# Designing a minibinder against a phage tail assembly chaperone

The target was phage tail assembly chaperone protein E (also called 41 or 14), or possibly one domain of it.

Target sequence: MFKINQAPTFTRDVSIQIPDGEGFTEAELKTTFRAMPISEADGFDLSTGSGTLDFLKAVVVSFDNLVDDDDNPVPSTPEQISQELDKAYIRLGLVSGYFKGLHKGTLGN

Starting binder: QLQPGTAFLIALFTLLDALENEDSPEAKEARRKLLRILIKIGGRDHVSYTTYFKKDPEAQDVLRKADDAIDPDDPDAVEAFRIIKKILKKQ

Co-folded model of the target and the binder:
């Protein structure tokens, strides 16, 4: 039996480059994504910041390693996901992590 | 088949990885500047990555320095630059 409407998920430790003075601090954001068919992904304008935001809202299921300043776990609620996605440096890392985790050969090869 | 904007962004991610693997100060600086530009563009509504790199001299200079800093025998980086240059030449 093959279910034709499956939207499989995959989880990746996404590298986020957090601006820190003149440089960056790298942190890992463990993210569960919903795999999206390429034809559906083409409906998003990934050449813009707003298009990548809309895309990420559609494919991010959860952040699995969120902590506060005291290292206490923070739940991955829809509100928390929305707050993280407001940050351009997080969106950049997440788009990169999505395509690396989904398919290494997607770069026009 | 990827849309040009998506292919451009993926090619930039491939370039960032290639620069990270280089152990030279030139590659580290090019990577830092490229990341800064990408974060800046991503924080602005309605600004296209491709349009920004076509029009902004600093962004163009960063791409040129990145090209100079990567290993010319790295096939992924070479292909990434081929895609970047092809897309930027359109129009």
């Amino acid at each position: 039996m093959f279910k034709i409407n499956q939207a499989p998920t995959f989880t990746r430790d996404v590298s986020i480059q957090i601006p820190d003075g003149e440089g960056f601090t790298e942190a890992e954001l463990k993210t569960t994504f919903r795999a999206m068919p390429i034809s559906e992904a083409d409906g998003f304008d990934l050449s813009t910041g707003s298009g990548t935001l809309d895309f990420l809202k559609a494919v991010v299921v959860s952040f699995d390693n969120l902590v506060d300043d005291d290292d206490n776990p923070v739940p991955s609620t829809p509100e928390q996901i929305s707050q993280e996605l407001d940050k351009a440096y997080i969106r950049l890392g997440l788009v990169s992590g999505y395509f690396k985790g989904l398919h290494k050969g997607t770069l026009g090869n | 088949q990827l849309q040009p904007g998506t292919a451009f962004l993926i090619a930039l991610f491939t370039l960032l990885d290639a620069l990270e693997n280089e152990d030279s100060p030139e590659a580290k600086e090019a990577r830092r500047k490229l990341l800064r530009i990408l974060i800046k563009i991503g924080g602005r509504d309605h600004v296209s990555y491709t349009t920004y790199f076509k029009k902004d001299p600093e962004a163009q200079d960063v791409l040129r320095k990145a090209d100079d800093a990567i290993d010319p025998d790295d096939p992924d980086a070479v292909e990434a630059f081929r895609i970047i240059k092809k897309i930027l030449k359109k129009q």

Every structure and outcome here was predicted by computation, and none was measured in an experiment.

## 1. A80V

Binder residue A80, in helix 5, had no stable contact with the target. The A80V mutant was predicted to perform worse than the starting binder, which remained the working design. Valine made no stable contact either, so the interface offered no explanation.

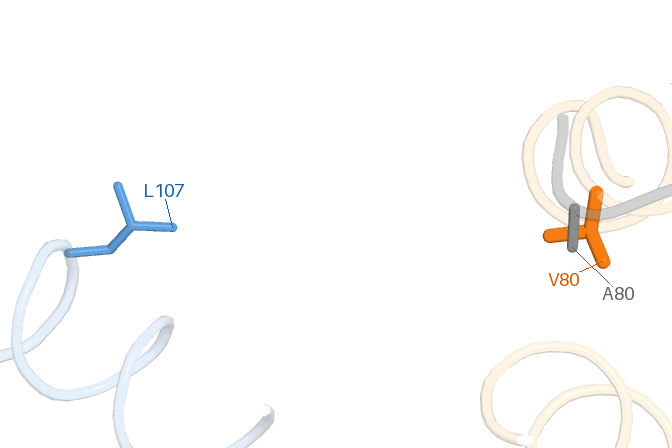
A80V with target L107, showing the old side chain in gray, the new one in orange and the target residue in blue. The close-ups each come from a single predicted structure, whose polar contacts are dashed; only those that persist from model to model count as bonds in the text.

## 2. F13A

F13, in binder helix 1, rested against target L92, V95 and S96. In the predictions, F13A seemed strongly unfavorable to binding and was discarded. Alanine reached only S96, although binder L9 picked up target V95. The small side chain probably left a hydrophobic patch poorly covered.

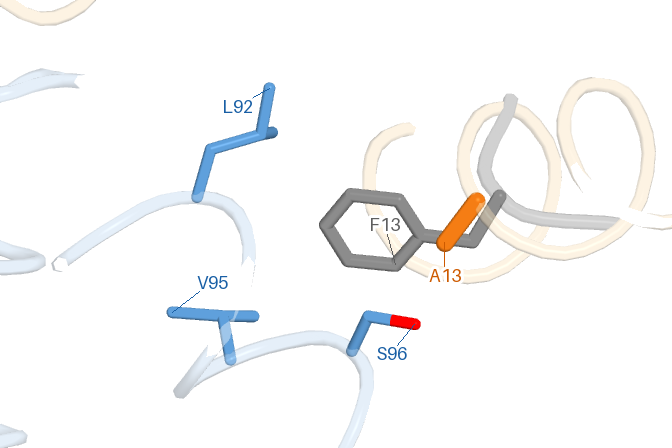
F13A with target L92, V95 and S96.

## 3. T6Y/I39L

Binder T6 (helix 1) touched target L46 and F99, while I39 (helix 2) touched target F24 and Y89. T6Y/I39L disfavored predicted binding and was dropped. Both positions kept their partners, with tyrosine adding a hydrogen bond to target H103 and leucine reaching target L92. These gains left the decline unexplained.

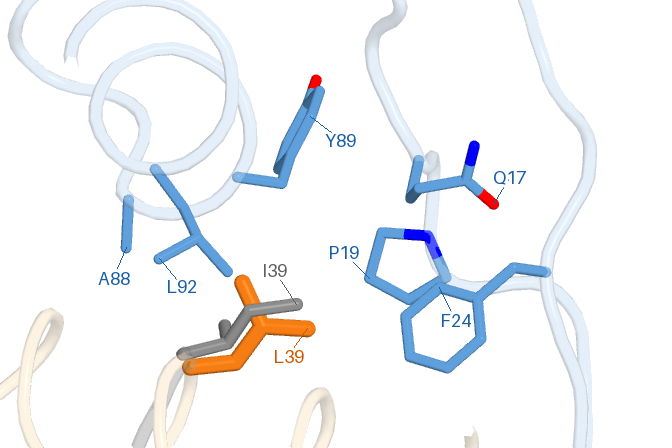
I39L with target residues including F24, Y89 and L92.

## 4. Q3S/I10L

Binder loop residue Q3 lay against target D42 and hydrogen-bonded to its backbone, and I10 (helix 1) met target F99. The Q3S/I10L mutant performed better in the predictions and became the working design.

Serine bonded to D42 through both backbone and side chain. Leucine kept the F99 contact, which binder T6 lost. A short polar residue may suit the aspartate, but neither mutation was tested alone.

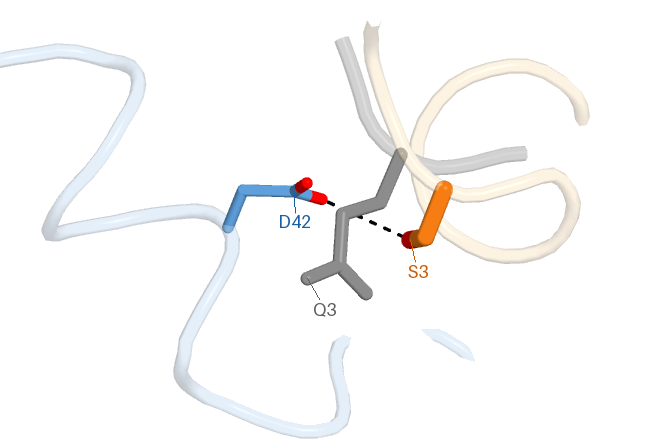
Q3S with target D42.

## 5. L35E/H46Y

Binder L35 (helix 2) leaned on target Q17 and F24, whereas loop residue H46 had no lasting partner. L35E/H46Y appeared highly unfavorable to computed binding and was rejected. Glutamate kept Q17 but lost F24, and tyrosine only grazed target T48 and S50. Losing hydrophobic cover on the aromatic ring may have contributed.

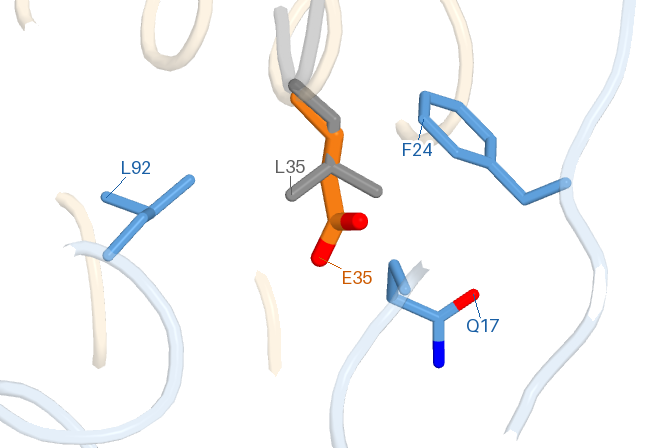
L35E with target Q17, F24 and L92.

## 6. L35Q/L38I

In binder helix 2, L35 contacted target Q17 and F24, and L38 contacted target L92. L35Q/L38I strongly disfavored predicted binding and was set aside. The mutant could not be placed reliably on the target, so its contacts were unknown. Added polarity at 35 or beta-branching at 38 might have spoiled the hydrophobic face.

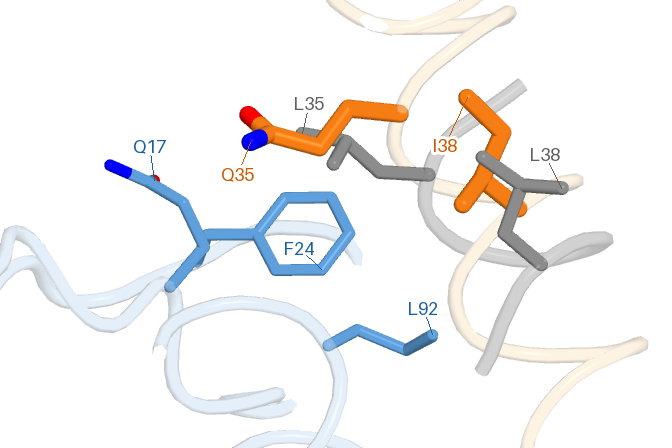
L35Q/L38I with target Q17, F24 and L92.

## 7. L9Y

L9, in binder helix 1, sat against target L46. The L9Y mutant was computed to perform worse than the working design, so leucine stayed. Tyrosine touched target L46 and V95, and binder I39 gained target L92. The added contacts did not explain the result, though leucine may simply have fitted better.

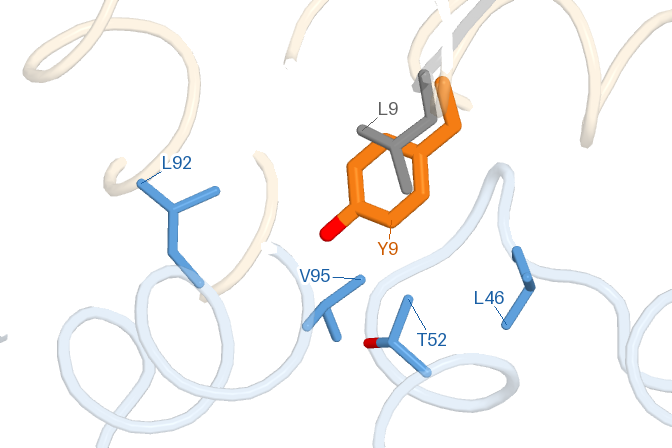
L9Y with target L46, T52, L92 and V95.

## 8. R32N

Binder R32 (helix 2) touched target F24 and held target E22 through a salt bridge and a hydrogen bond to its backbone. R32N seemed inconsequential for predicted binding and was not carried forward. Asparagine retained only F24, suggesting that the polar links added little, as is common near solvent.

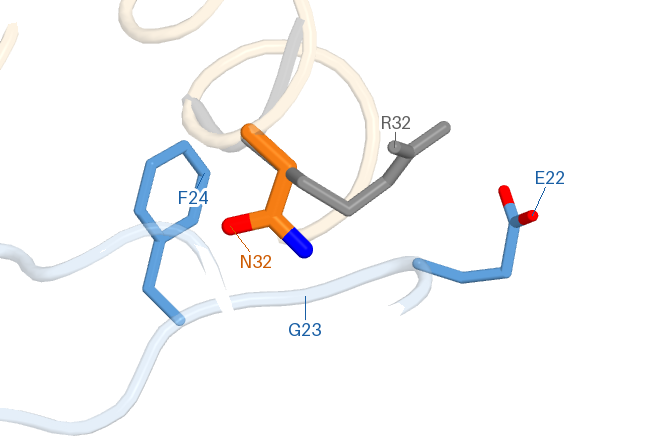
R32N with target E22, G23 and F24.

## 9. D45G

The binder's D45 sat in a loop without a steady target partner. D45G favored modelled binding and joined the working design. The glycine backbone formed hydrogen bonds with the backbone and side chain of target S50. Glycine adopts conformations that other residues find costly, which probably let the loop approach, though removing the charge may also have helped.

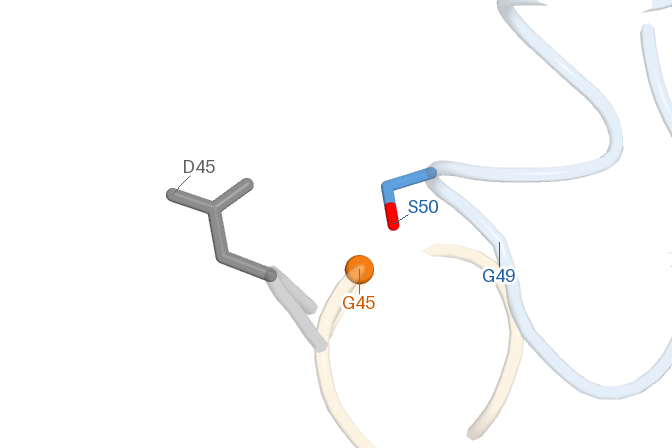
D45G with target G49 and S50.

## 10. L10I/L38K

Binder L10 (helix 1) contacted target F99, and L38 (helix 2) covered target L92. The L10I/L38K mutant was predicted to perform far worse and was discarded. No dependable bound arrangement emerged. Isoleucine had met F99 in the starting binder, so a charge beside nonpolar L92 was the likelier cause, though L38K was not isolated.

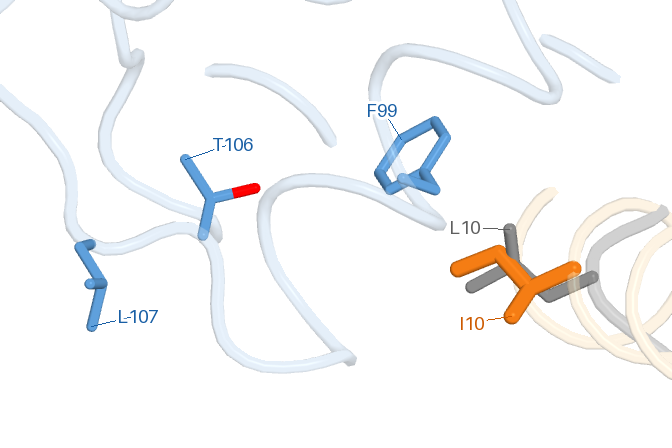
L10I with target F99, T106 and L107.

## 11. R31Q/I39Q

In binder helix 2, R31 brushed target Q17, and I39 nestled against target F24 and Y89. R31Q/I39Q seemed unfavorable to computed binding and was dropped.

Q31 had no stable partner. Q39 kept Y89 and hydrogen-bonded to the Q17 backbone, but both it and binder R36 lost F24. The new bond may not have repaid the lost packing.

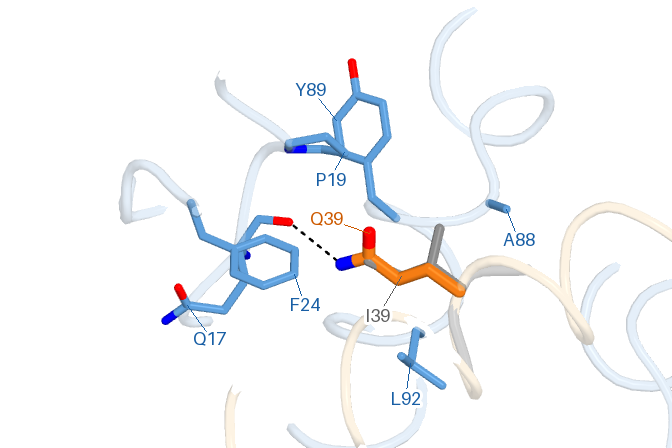
I39Q with target residues including Q17, F24 and Y89.

## 12. A7S/L35N

Binder A7 (helix 1) lightly touched target L107, while L35 (helix 2) met target Q17 and F24. A7S/L35N disfavored predicted binding and was not kept.

Serine made no lasting contact, asparagine retained only F24, and binder R36 traded its bond to the backbone of target G21 for one to that of E22. A polar residue again seemed a poor substitute for L35, although A7S could have contributed.

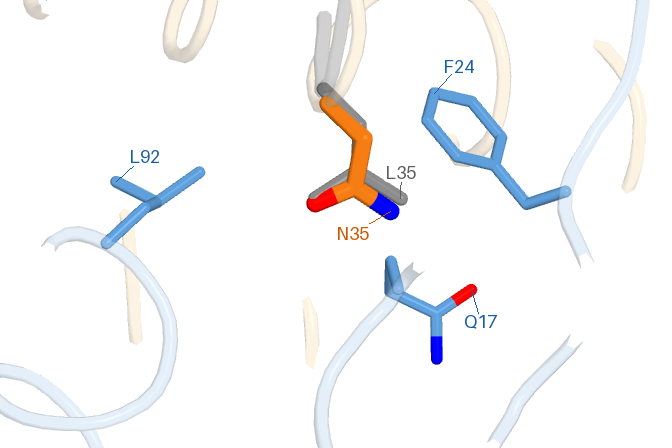
L35N with target Q17, F24 and L92.

## 13. Q1H/L10G

Q1, at the binder's tip, grazed target D42, and L10 (helix 1) rested on target F99. The Q1H/L10G mutant fared far worse in the predictions and was rejected.

Histidine still grazed D42, but glycine lost F99, and binder L2 lost target I38. Glycine plausibly both removed hydrophobic packing and loosened the helix, although it was not tested alone.

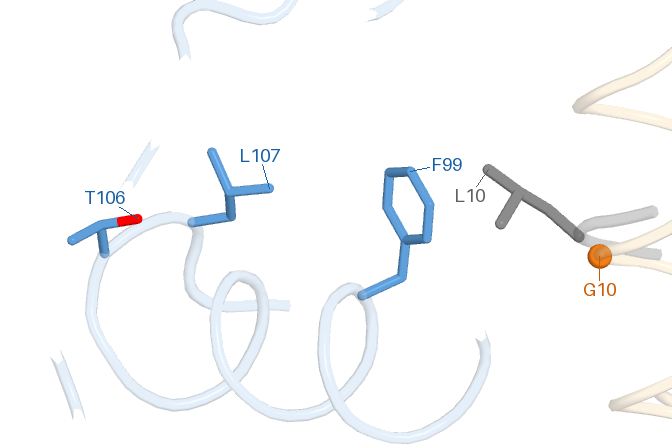
L10G with target F99, T106 and L107.

## 14. G5M/I83F

Binder G5 (helix 1) scarcely reached target S47, and I83 (helix 5) had no steady target contact. G5M/I83F appeared unfavorable to modelled binding and was set aside. Methionine settled against S47, binder T6 regained target F99, and F83 found no partner. These contacts did not account for the decline.

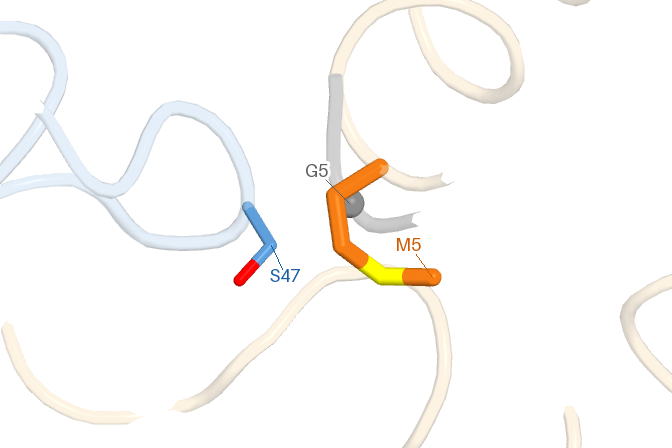
G5M with target S47.

## 15. L9K

Binder L9 (helix 1) still lay against target L46. Within the binding region, L9K disfavored predicted binding and was dropped. Lysine kept that contact and hydrogen-bonded to the L46 backbone and to target T52. Partly shielding its charge from water may have cost more than those bonds returned.

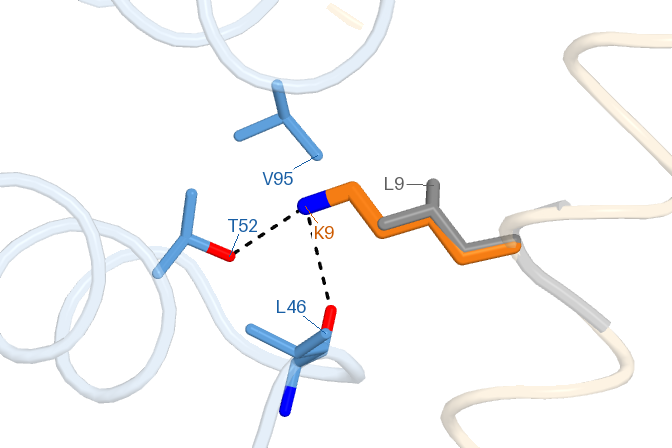
L9K with target L46, T52 and V95.

## 16. R31Q/A80H

Binder R31 (helix 2) made glancing contact with target Q17, while A80 (helix 5) had no stable partner. The R31Q/A80H mutant was predicted to perform worse and was discarded. Neither new residue engaged the target steadily, leaving the cause unclear. Together with A80V, this hinted that the binder's own fold might prefer alanine at 80.

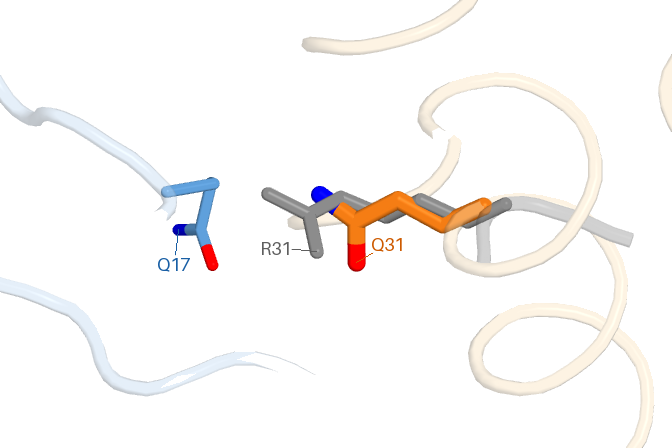
R31Q with target Q17.

## 17. L9F/D17E

In binder helix 1, L9 touched target L46, and D17 formed a salt bridge with target K100. L9F/D17E seemed unfavorable to computed binding and was not retained.

Phenylalanine contacted target L46, T52 and V95, but glutamate only skimmed target K100 and K104, and binder L35 lost target Q17. Either the bulky ring or the lost salt bridge could have been responsible.

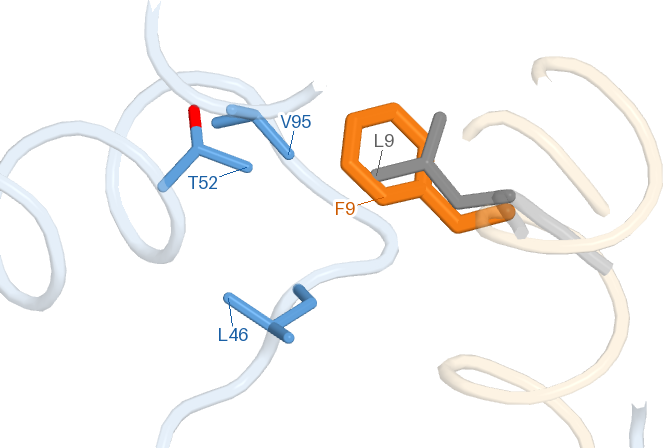
L9F with target L46, T52 and V95.

## 18. F13L/S48D

Binder F13 (helix 1) covered target L92, V95 and S96, and loop residue S48 brushed target S47 and T48. F13L/S48D favored predicted binding and entered the working design.

Leucine kept V95 and S96, binder I39 picked up L92, and aspartate hydrogen-bonded to S47. Binder T6 gained a bond to the target L46 backbone, while binder L2 lost target I38 and the binder S3 backbone released target D42. Leucine probably preserved packing that alanine could not, but the gain could not be assigned to either mutation.

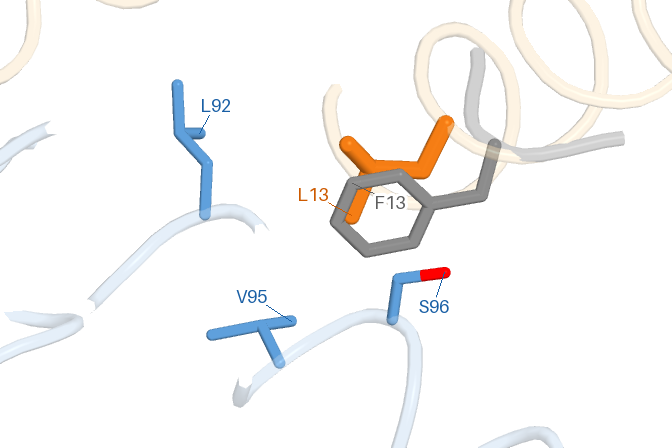
F13L with target L92, V95 and S96.

## The final design and what the target favored

The best design carried Q3S/I10L/F13L/D45G/S48D. It was predicted to be far better than the starting binder, and its interface was modelled with confidence.

Final binder: QLSPGTAFLLALLTLLDALENEDSPEAKEARRKLLRILIKIGGRGHVDYTTYFKKDPEAQDVLRKADDAIDPDDPDAVEAFRIIKKILKKQ

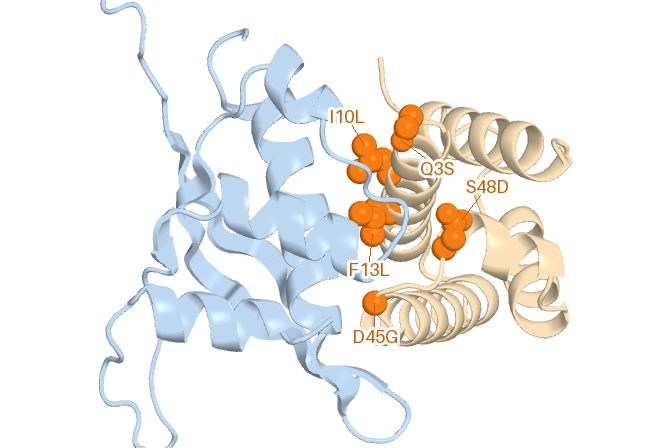
The final complex, with the target in pale blue, the binder in pale orange and side chains that differ from the start as orange spheres.

The predictions favored medium-sized aliphatic side chains along the binder's first two helices. In helix 1, L9 met target L46, L10 met target F99, and L13 met target V95 and S96. In helix 2, L35, L38 and I39 together covered target Q17, F24, Y89 and L92.

Around this core, the favored design used polar contacts. Binder G45, D48 and Y49 hydrogen-bonded to the target stretch from S47 to S50, with glycine's benefit the only one shown in isolation. Binder S3 bonded to target D45, D17 paired with target K100, and R36 held the backbone of target G21 and G23. Position 32 accepted arginine or asparagine.

The predictions disfavored alanine at binder position 13, tyrosine or lysine at 9, and valine at 80. Paired mutations also argued, less directly, against glycine at 10 and polar or charged residues at 35, 38 and 39. Extra contacts alone were a poor guide, and the favored pattern was an intact aliphatic face bordered by hydrogen bonds.